Nanobody variants against a bacterial PIN domain-containing protein

The target is a bacterial PIN domain-containing protein: MTFLLDTNLLLWSVFERMRVPPAAVELLLDPSNDFVFSVASIWEVAIKSAKHPQTFFADAAKLRSSLLSLGYLELLIASEHAIASAGLPFHHRDPFDRLLVAQAIVEDLRLLTVDGGLTAYSSLIAAV

The starting nanobody, numbered sequentially along its chain, is: QLQLVESGGGLVQAGGSLRLSCTASGSTSHMGWFRQGPGKEREFVASIRVSDGITYYADSVKGRFTISRDNAKNTLYLQMNSLKSEDTAVYYCAATAASEGGTYFTHWGKGTRVTVSS

Modelled complex:
Amino acid sequence: MTFLLDTNLLLWSVFERMRVPPAAVELLLDPSNDFVFSVASIWEVAIKSAKHPQTFFADAAKLRSSLLSLGYLELLIASEHAIASAGLPFHHRDPFDRLLVAQAIVEDLRLLTVDGGLTAYSSLIAAV
Amino acid sequence: QLQLVESGGGLVQAGGSLRLSCTASGSTSHMGWFRQGPGKEREFVASIRVSDGITYYADSVKGRFTISRDNAKNTLYLQMNSLKSEDTAVYYCAATAASEGGTYFTHWGKGTRVTVSS
């Protein structure tokens, strides 16, 4: 099965593996699964580290290179992803999370997330 | 396991000065100070990146507080000048171990109390 990971799971899987929930660890260790990260997550990390360098230490370039070396596939942002995100109900206001949900729906991917509030958007959203 | 021990807290009159210390038991990549006032959430005060010495300050303390570090003693300092009653809080040392590639501060001291009397 192919999973799109939310930004927190990507950060934890690379930099803080002990924070990954056990259910997500089981999926990550299953060799039958493939994993995808969005450019939206890379951009979110870049913005957060630039805006809050005093308390947020993640390096977006290092995150991306680490994910690629682990065999993750990179999902680019297409216009249809951005357009679909505008049509989502406002259950959640974070533009990055909304874009990840839109990408999962448009690309028919399972979104793996630590944010249970996102499950209101689609049966494609799996909370861990 | 990285341990952080704060010291230097106490009672001080408004306008006074106090210096906090935090000794780390191992190498760190980032160190900082947070504080928690009565009935408030813990808030950022200052931080330092060990590799190049770049410092950051909360707006509320900028110009009054100075963060510094003694590499030889593995000790973080917070020089607090022109203290106000609003600075009354428990001050916590925070760090990320040099051997870890963490995203956030992951290790915390027990805190040292600072009381500023008006």
């Amino acid at each position: 099965m192919t999973f799109l990971l939310d930004t927190n799971l990507l950060l934890w899987s690379v930099f803080e593996r002990m924070r990954v929930p056990p259910a997500a660890v089981e999926l990550l260790l299953d060799p039958s699964n493939d994993f995808v990260f969005s450019v939206a997550s890379i951009w979110e990390v870049a913005i957060k580290s630039a805006k809050h360098p005093q308390t947020f230490f993640a390096d977006a370039a290092k995150l991306r290179s680490s994910l690629l070396s682990l065999g993750y596939l990179e999902l680019l942002i297409a216009s249809e992803h951005a357009i679909a995100s505008a049509g989502l109900p406002f259950h959640h206001r974070d533009p990055f999370d909304r874009l990840l949900v839109a990408q999962a729906i448009v690309e028919d991917l399972r979104l793996l997330t630590v944010d249970g509030g996102l499950t209101a958007y689609s049966s494609l959203i799996a909370a861990v | 396991q990285l341990q952080l021990v704060e010291s230097g807290g106490g009672l001080v009159q408004a306008g006074g000065s106090l210096r906090l210390s935090c000794t780390a038991s191992g190498s760190t990549s980032h160190m900082g100070w947070f504080r928690q006032g009565p009935g408030k959430e813990r808030e950022f005060v200052a931080s330092i990146r060990v590799s190049d010495g770049i410092t950051y300050y909360a707006d509320s303390v900028k110009g009054r507080f100075t963060i510094s570090r003694d590499n030889a003693k593995n000790t973080l300092y917070l020089q607090m000048n022109s203290l106000k009653s609003e600075d009354t809080a428990v001050y916590y040392c925070a760090a990320t171990a040099a051997s870890e590639g963490g995203t956030y501060f992951t290790h915390w001291g027990k805190g040292t109390r600072v009381t500023v009397s008006s």

Every structure and binding effect described here is a computational prediction, not a measurement.

The first mutant, Phe105→Leu in the nanobody's CDR3 loop, is predicted to bind more weakly than the start. Leucine keeps the position hydrophobic but gives up the aromatic ring. Neither molecule can be placed reliably on the target, so no particular contact can be blamed. The start remains the working design.

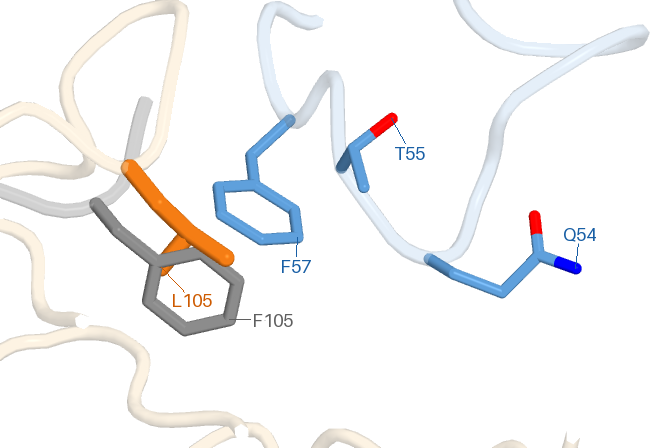
Phe105→Leu with target Gln54, Thr55 and Phe57, showing the old side chain in gray, the new one in orange and target residues in blue. These views use one predicted model apiece and draw its polar contacts as dashes; some don't hold up in repeat predictions, and the text doesn't count them.

Phe105→Ser + Thr106→Val is also less likely to bind, by the model. It trades the ring for a small polar group and removes the hydroxyl next door. The docking is again uncertain, and the two effects cannot be separated.

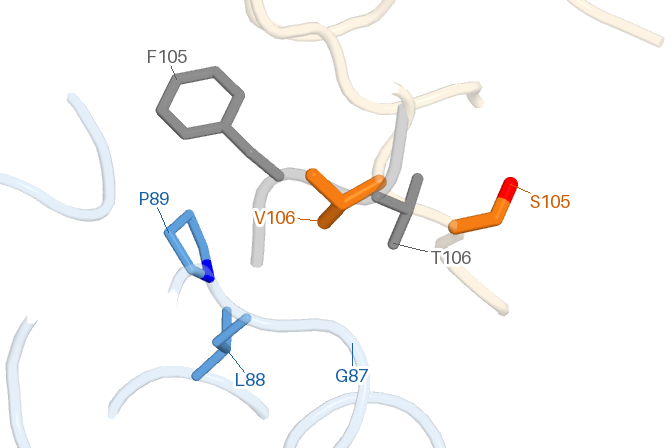
Phe105→Ser + Thr106→Val with target Gly87, Leu88 and Pro89, the old binder overlaid on the new pose.

With Phe105→Tyr, predicted binding is weaker too. The ring survives and only a hydroxyl is added, which suggests that being aromatic is not enough here, though there is no dependable pose to show why.

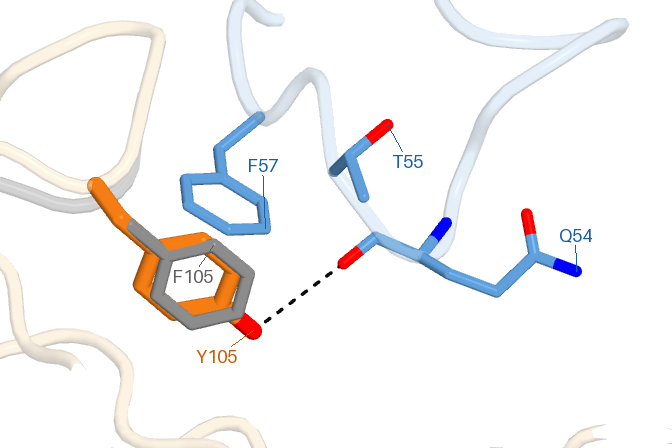
Phe105→Tyr with target Gln54, Thr55 and Phe57.

Tyr56→Arg, at the edge of CDR2, is predicted to bind more weakly. A flat aromatic side chain becomes a flexible, positively charged one, but the complex is too uncertain to say whether shape or charge matters more.

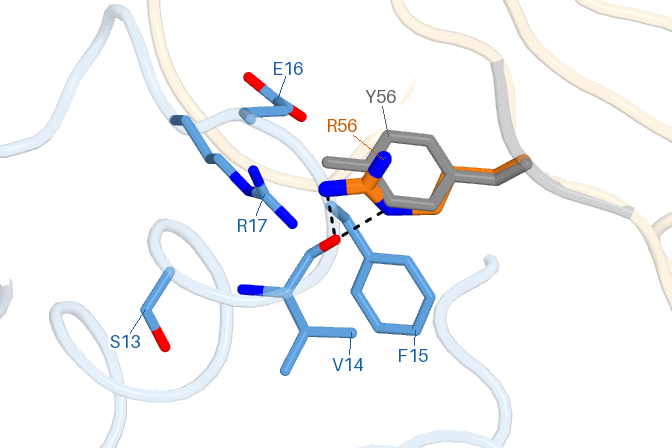
Tyr56→Arg with target Ser13 through Arg17, the old binder overlaid on the new pose.

Tyr56→Phe leaves predicted binding about the same and is not kept. Set beside the arginine result, this hints that the ring matters more than its hydroxyl, although the binding mode is still unresolved.

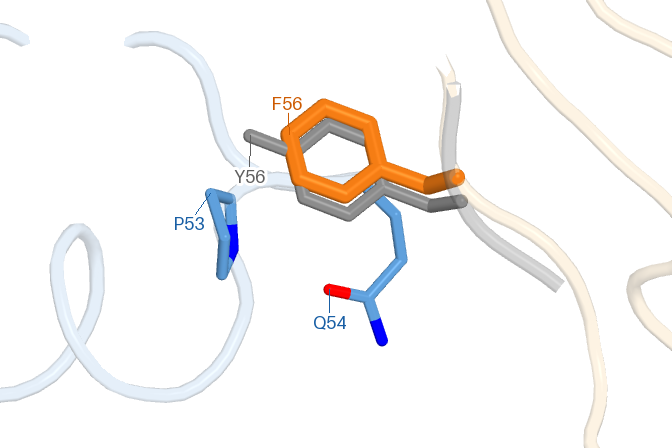
Tyr56→Phe with target Pro53 and Gln54.

In CDR1, His30→Arg makes the nanobody less likely to bind, by the model. Arginine is longer than histidine and carries a full positive charge. There are no trustworthy contacts before or after to explain the drop.

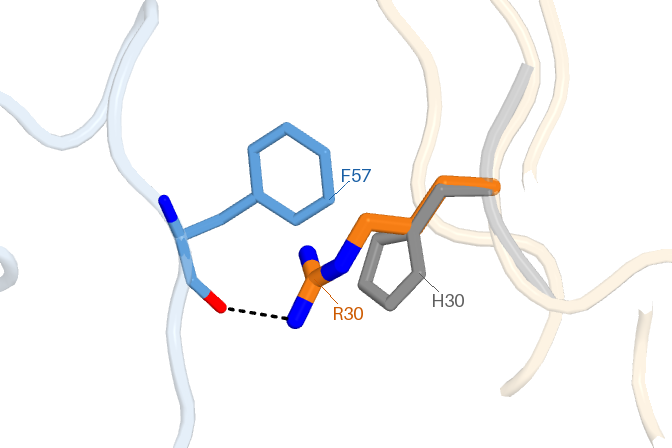
His30→Arg with target Phe57, the old binder overlaid on the new pose.

Back in CDR3, Gly102→Ser + Tyr104→Phe is predicted to bind more weakly, so the start is still the working design. One swap restricts the backbone and the other removes a hydrogen-bonding group. With the placement unsettled, either could be responsible.

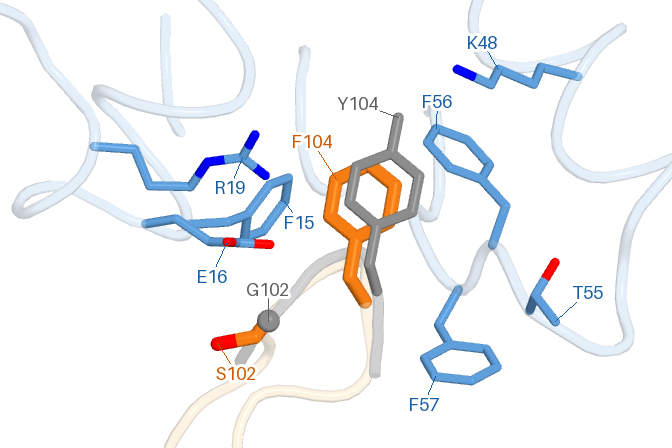
Gly102→Ser + Tyr104→Phe with target residues including Phe15, Glu16, Lys48 and Phe56.

Gly101→Asp + Thr103→Pro is predicted to bind more tightly and becomes the working design. The nanobody now takes up a credible position on the target. Its Asp101 rests against target Phe15 and forms a salt bridge with target Lys62, both in helices. Its Pro103 nestles among target Phe15, Glu16, Phe56 and Ala58, and makes a main-chain hydrogen bond to the backbone of target Phe57, in a loop.

Losing a glycine and gaining a proline both limit flexibility, so the pair may hold CDR3 in a shape that fits, and proline's ring suits aromatic neighbors. Since the swaps arrive together, they share the credit.

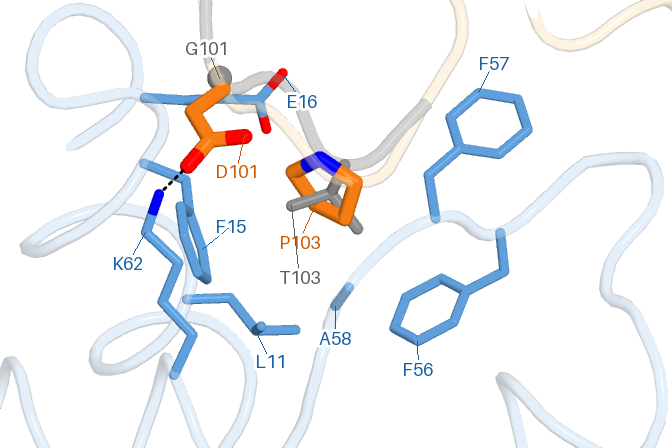
Gly101→Asp + Thr103→Pro with target residues including Phe15, Phe56, Phe57 and Lys62.

On that background, His30→Arg + Tyr104→Glu is less likely to bind, by the model, and is dropped. In the working design, binder His30 lies against target Phe57, while binder Tyr104 hydrogen-bonds to target Lys48 and leans on target Phe56. The mutant has no reliable placement. Arginine at position 30 has already been unfavorable alone, making it a suspect, but this pair does not settle the matter.

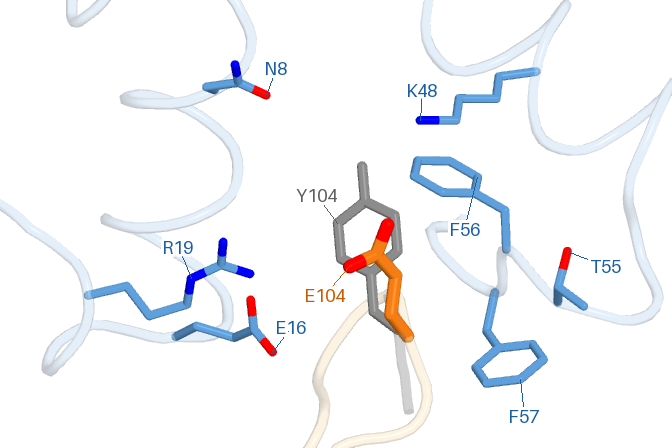
The Tyr104→Glu swap of this pair, with target residues including Arg19, Lys48 and Phe56.

Tyr104→Glu alone is predicted to bind more tightly and is carried forward. The tyrosine's contacts with target Lys48 and Phe56 give way to a salt bridge between binder Glu104 and Arg19, on a target helix. Pairing a carboxylate with arginine appears to be worth more than what is lost. It also points to His30→Arg as the harmful half of the previous mutant, showing how one swap can mask another.

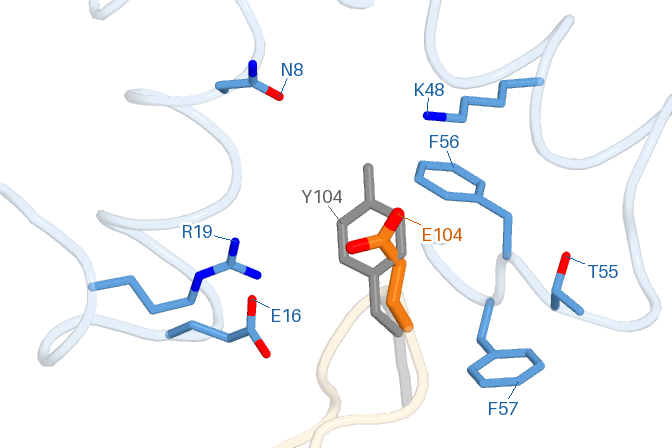
Tyr104→Glu with target residues including Arg19, Lys48 and Phe56.

Phe105→Pro is predicted to bind far more weakly. Binder Phe105 sits against target Thr55 and Phe57, and with proline the model no longer finds a convincing complex. Proline removes the aromatic surface and constrains the backbone, and both changes may hurt.

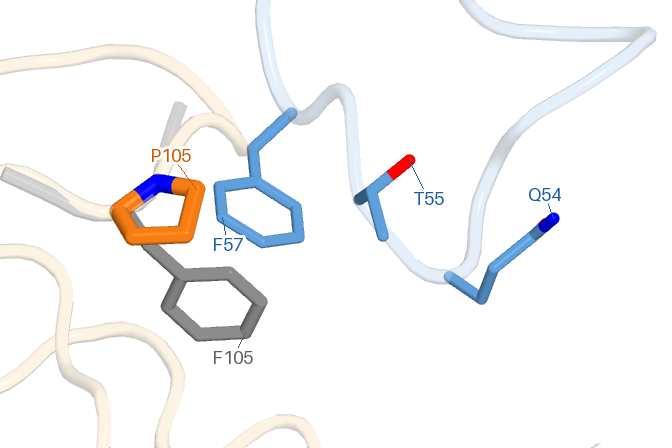
Phe105→Pro overlaid on the working design's pose, with target Gln54, Thr55 and Phe57.

By the model, His30→Leu is far less likely to bind. Histidine presents a flat ring to target Phe57, whereas the leucine mutant cannot be docked with confidence. Given the arginine result as well, the position seems to need histidine's compact shape or its particular polarity, which a greasy side chain does not supply.

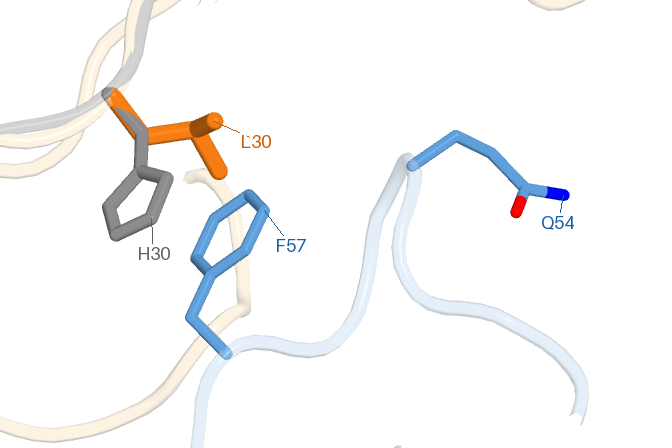
His30→Leu overlaid on the working design's pose, with target Gln54 and Phe57.

For Ala97→Gly + Glu104→Tyr, the prediction is weaker binding. Binder Tyr104 regains its hydrogen bond to target Lys48 and its contact with target Phe56, but the salt bridge to target Arg19 goes. Binder position 97 has no consistent contact in either form. Undoing the glutamate could account for the result, so the glycine's own effect is unknown.

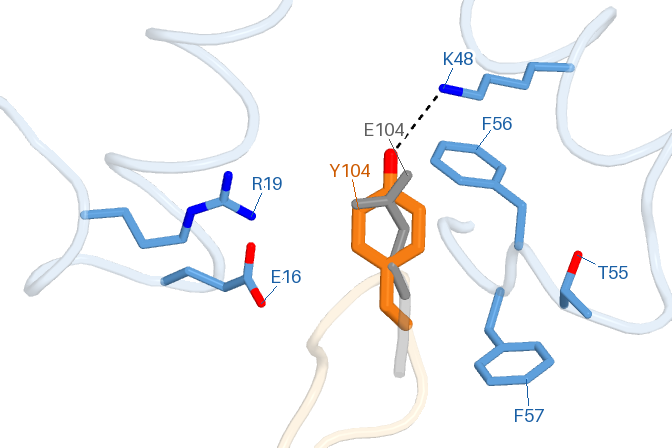
Glu104→Tyr with target residues including Arg19, Lys48 and Phe56.

His30→Ile + Thr96→Ile is predicted to bind far more weakly. Both binder positions adjoin target Phe57, with His30 pressed against it and Thr96 only grazing it, and after the swaps the pose becomes uncertain. Loss of the histidine is a plausible cause, given the leucine result, but isoleucine at 96 is not tested separately.

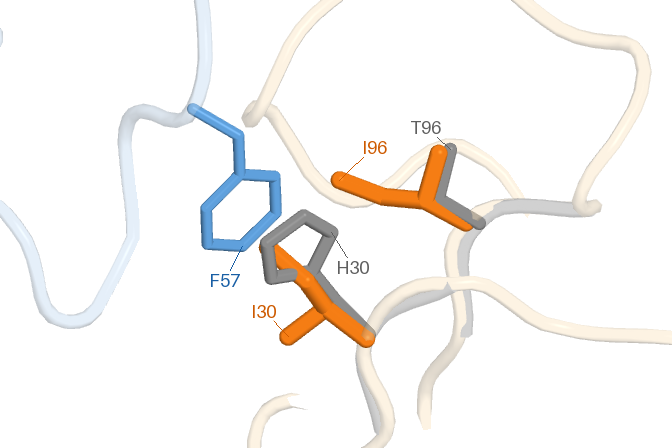
His30→Ile + Thr96→Ile overlaid on the working design's pose, with target Phe57.

Thr96→Val + Gly102→Ala is predicted to bind far more tightly, and both swaps join the working design. Valine is close to threonine in shape, with a methyl in place of the hydroxyl, and binder Val96 now packs against target Phe57 where threonine only brushed it. A nonpolar surface should suit that ring.

Binder Ala102 keeps glycine's faint contact with target Glu16 and Phe57 and loses the one with target Phe15. Any benefit from it may come from stiffening the loop. Valine offers the clearer explanation, but no mutant isolates either swap.

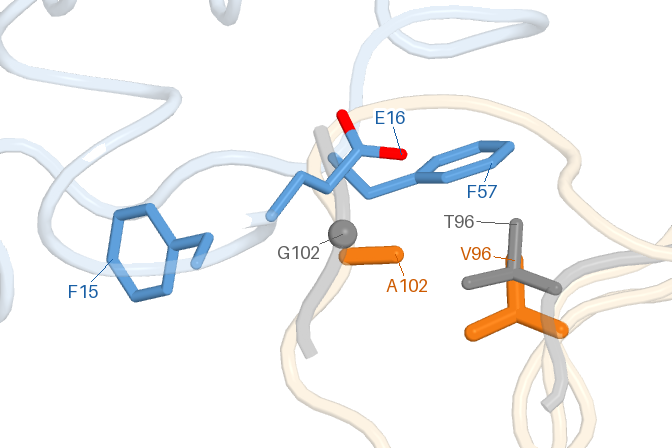
Thr96→Val + Gly102→Ala with target Phe15, Glu16 and Phe57.

Asp101→Asn + Phe105→Leu leaves the nanobody far less likely to bind, by the model, and without a well-defined pose. Binder Asp101 lies against target Phe15 and Lys62, and neutral asparagine cannot keep its salt bridge to the lysine. Leucine removes the ring that meets target Thr55 and Phe57. Because Phe105→Leu is unfavorable by itself in the starting design, the cost of losing the charge stays unclear.

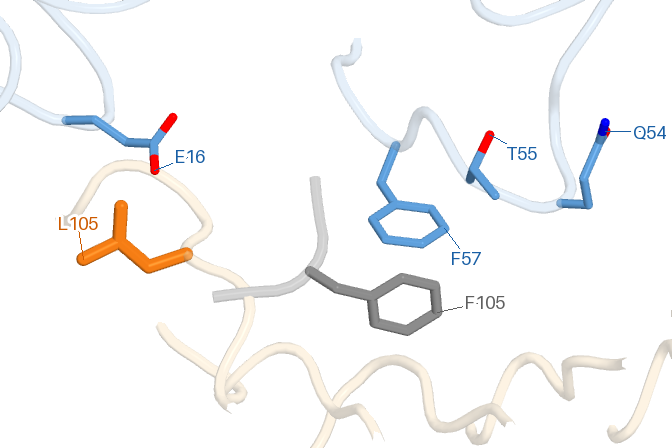
Phe105→Leu overlaid on the working design's pose, with target Glu16, Gln54, Thr55 and Phe57.

Phe105→Gly is predicted to bind far more weakly as well. No side chain is left to cover target Thr55 and Phe57, and the model loses confidence in the complex. Since every replacement tried here fares worse, alone or in a pair, the likely requirement is a large, flat ring with no polar tip.

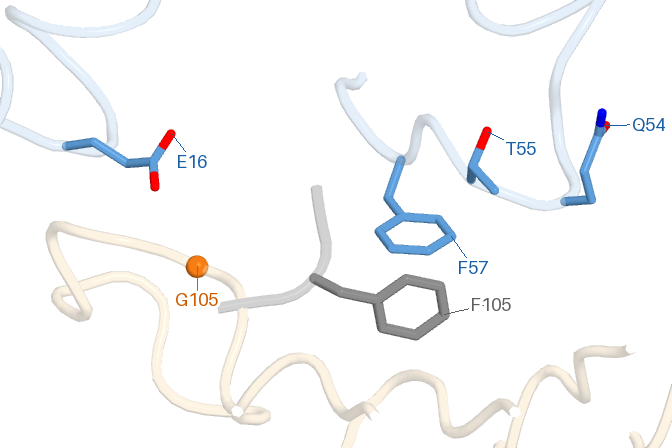
Phe105→Gly overlaid on the working design's pose, with target Glu16, Gln54, Thr55 and Phe57.

The best design of the series carries Thr96→Val + Gly101→Asp + Gly102→Ala + Thr103→Pro + Tyr104→Glu, all in CDR3. It is predicted to bind far more tightly than the start, with moderate confidence in the modelled interface.

Its sequence is: QLQLVESGGGLVQAGGSLRLSCTASGSTSHMGWFRQGPGKEREFVASIRVSDGITYYADSVKGRFTISRDNAKNTLYLQMNSLKSEDTAVYYCAAVAASEDAPEFTHWGKGTRVTVSS

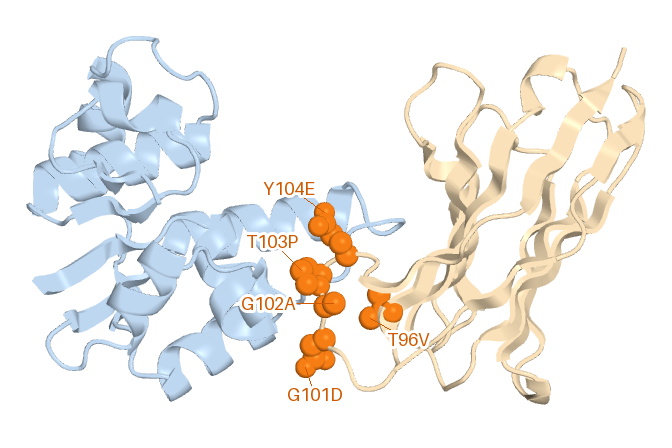
The whole final complex, with the target in pale blue, the binder in pale orange and side chains that differ from the start as orange spheres.

What the predictions favor is a binder that surrounds target Phe57 and pairs acidic side chains with the basic residues nearby. Binder His30, Val96 and Phe105 supply a compact ring, a small hydrophobe and a nonpolar aromatic against that phenylalanine. Binder Pro103 hydrogen-bonds to its backbone while fitting against target Phe15 and Phe56, with a small alanine alongside at 102. Binder Asp101 and Glu104 reach target Lys62 and Arg19, respectively. Of the retained swaps, only the glutamate is supported on its own, and the rest are supported as pairs.

The nanobody also holds the preceding stretch of the target loop. Its Phe44 meets target Gln54 and Thr55, its Ser47 hydrogen-bonds to the backbone of target Gln54, and its Tyr56 covers target Pro53 and Gln54, with phenylalanine at 56 doing about as well in the starting design. The predictions argue against replacing binder Phe105, even with tyrosine, against arginine or aliphatic side chains at 30, against arginine at 56, and against trading the glutamate at 104 back for tyrosine.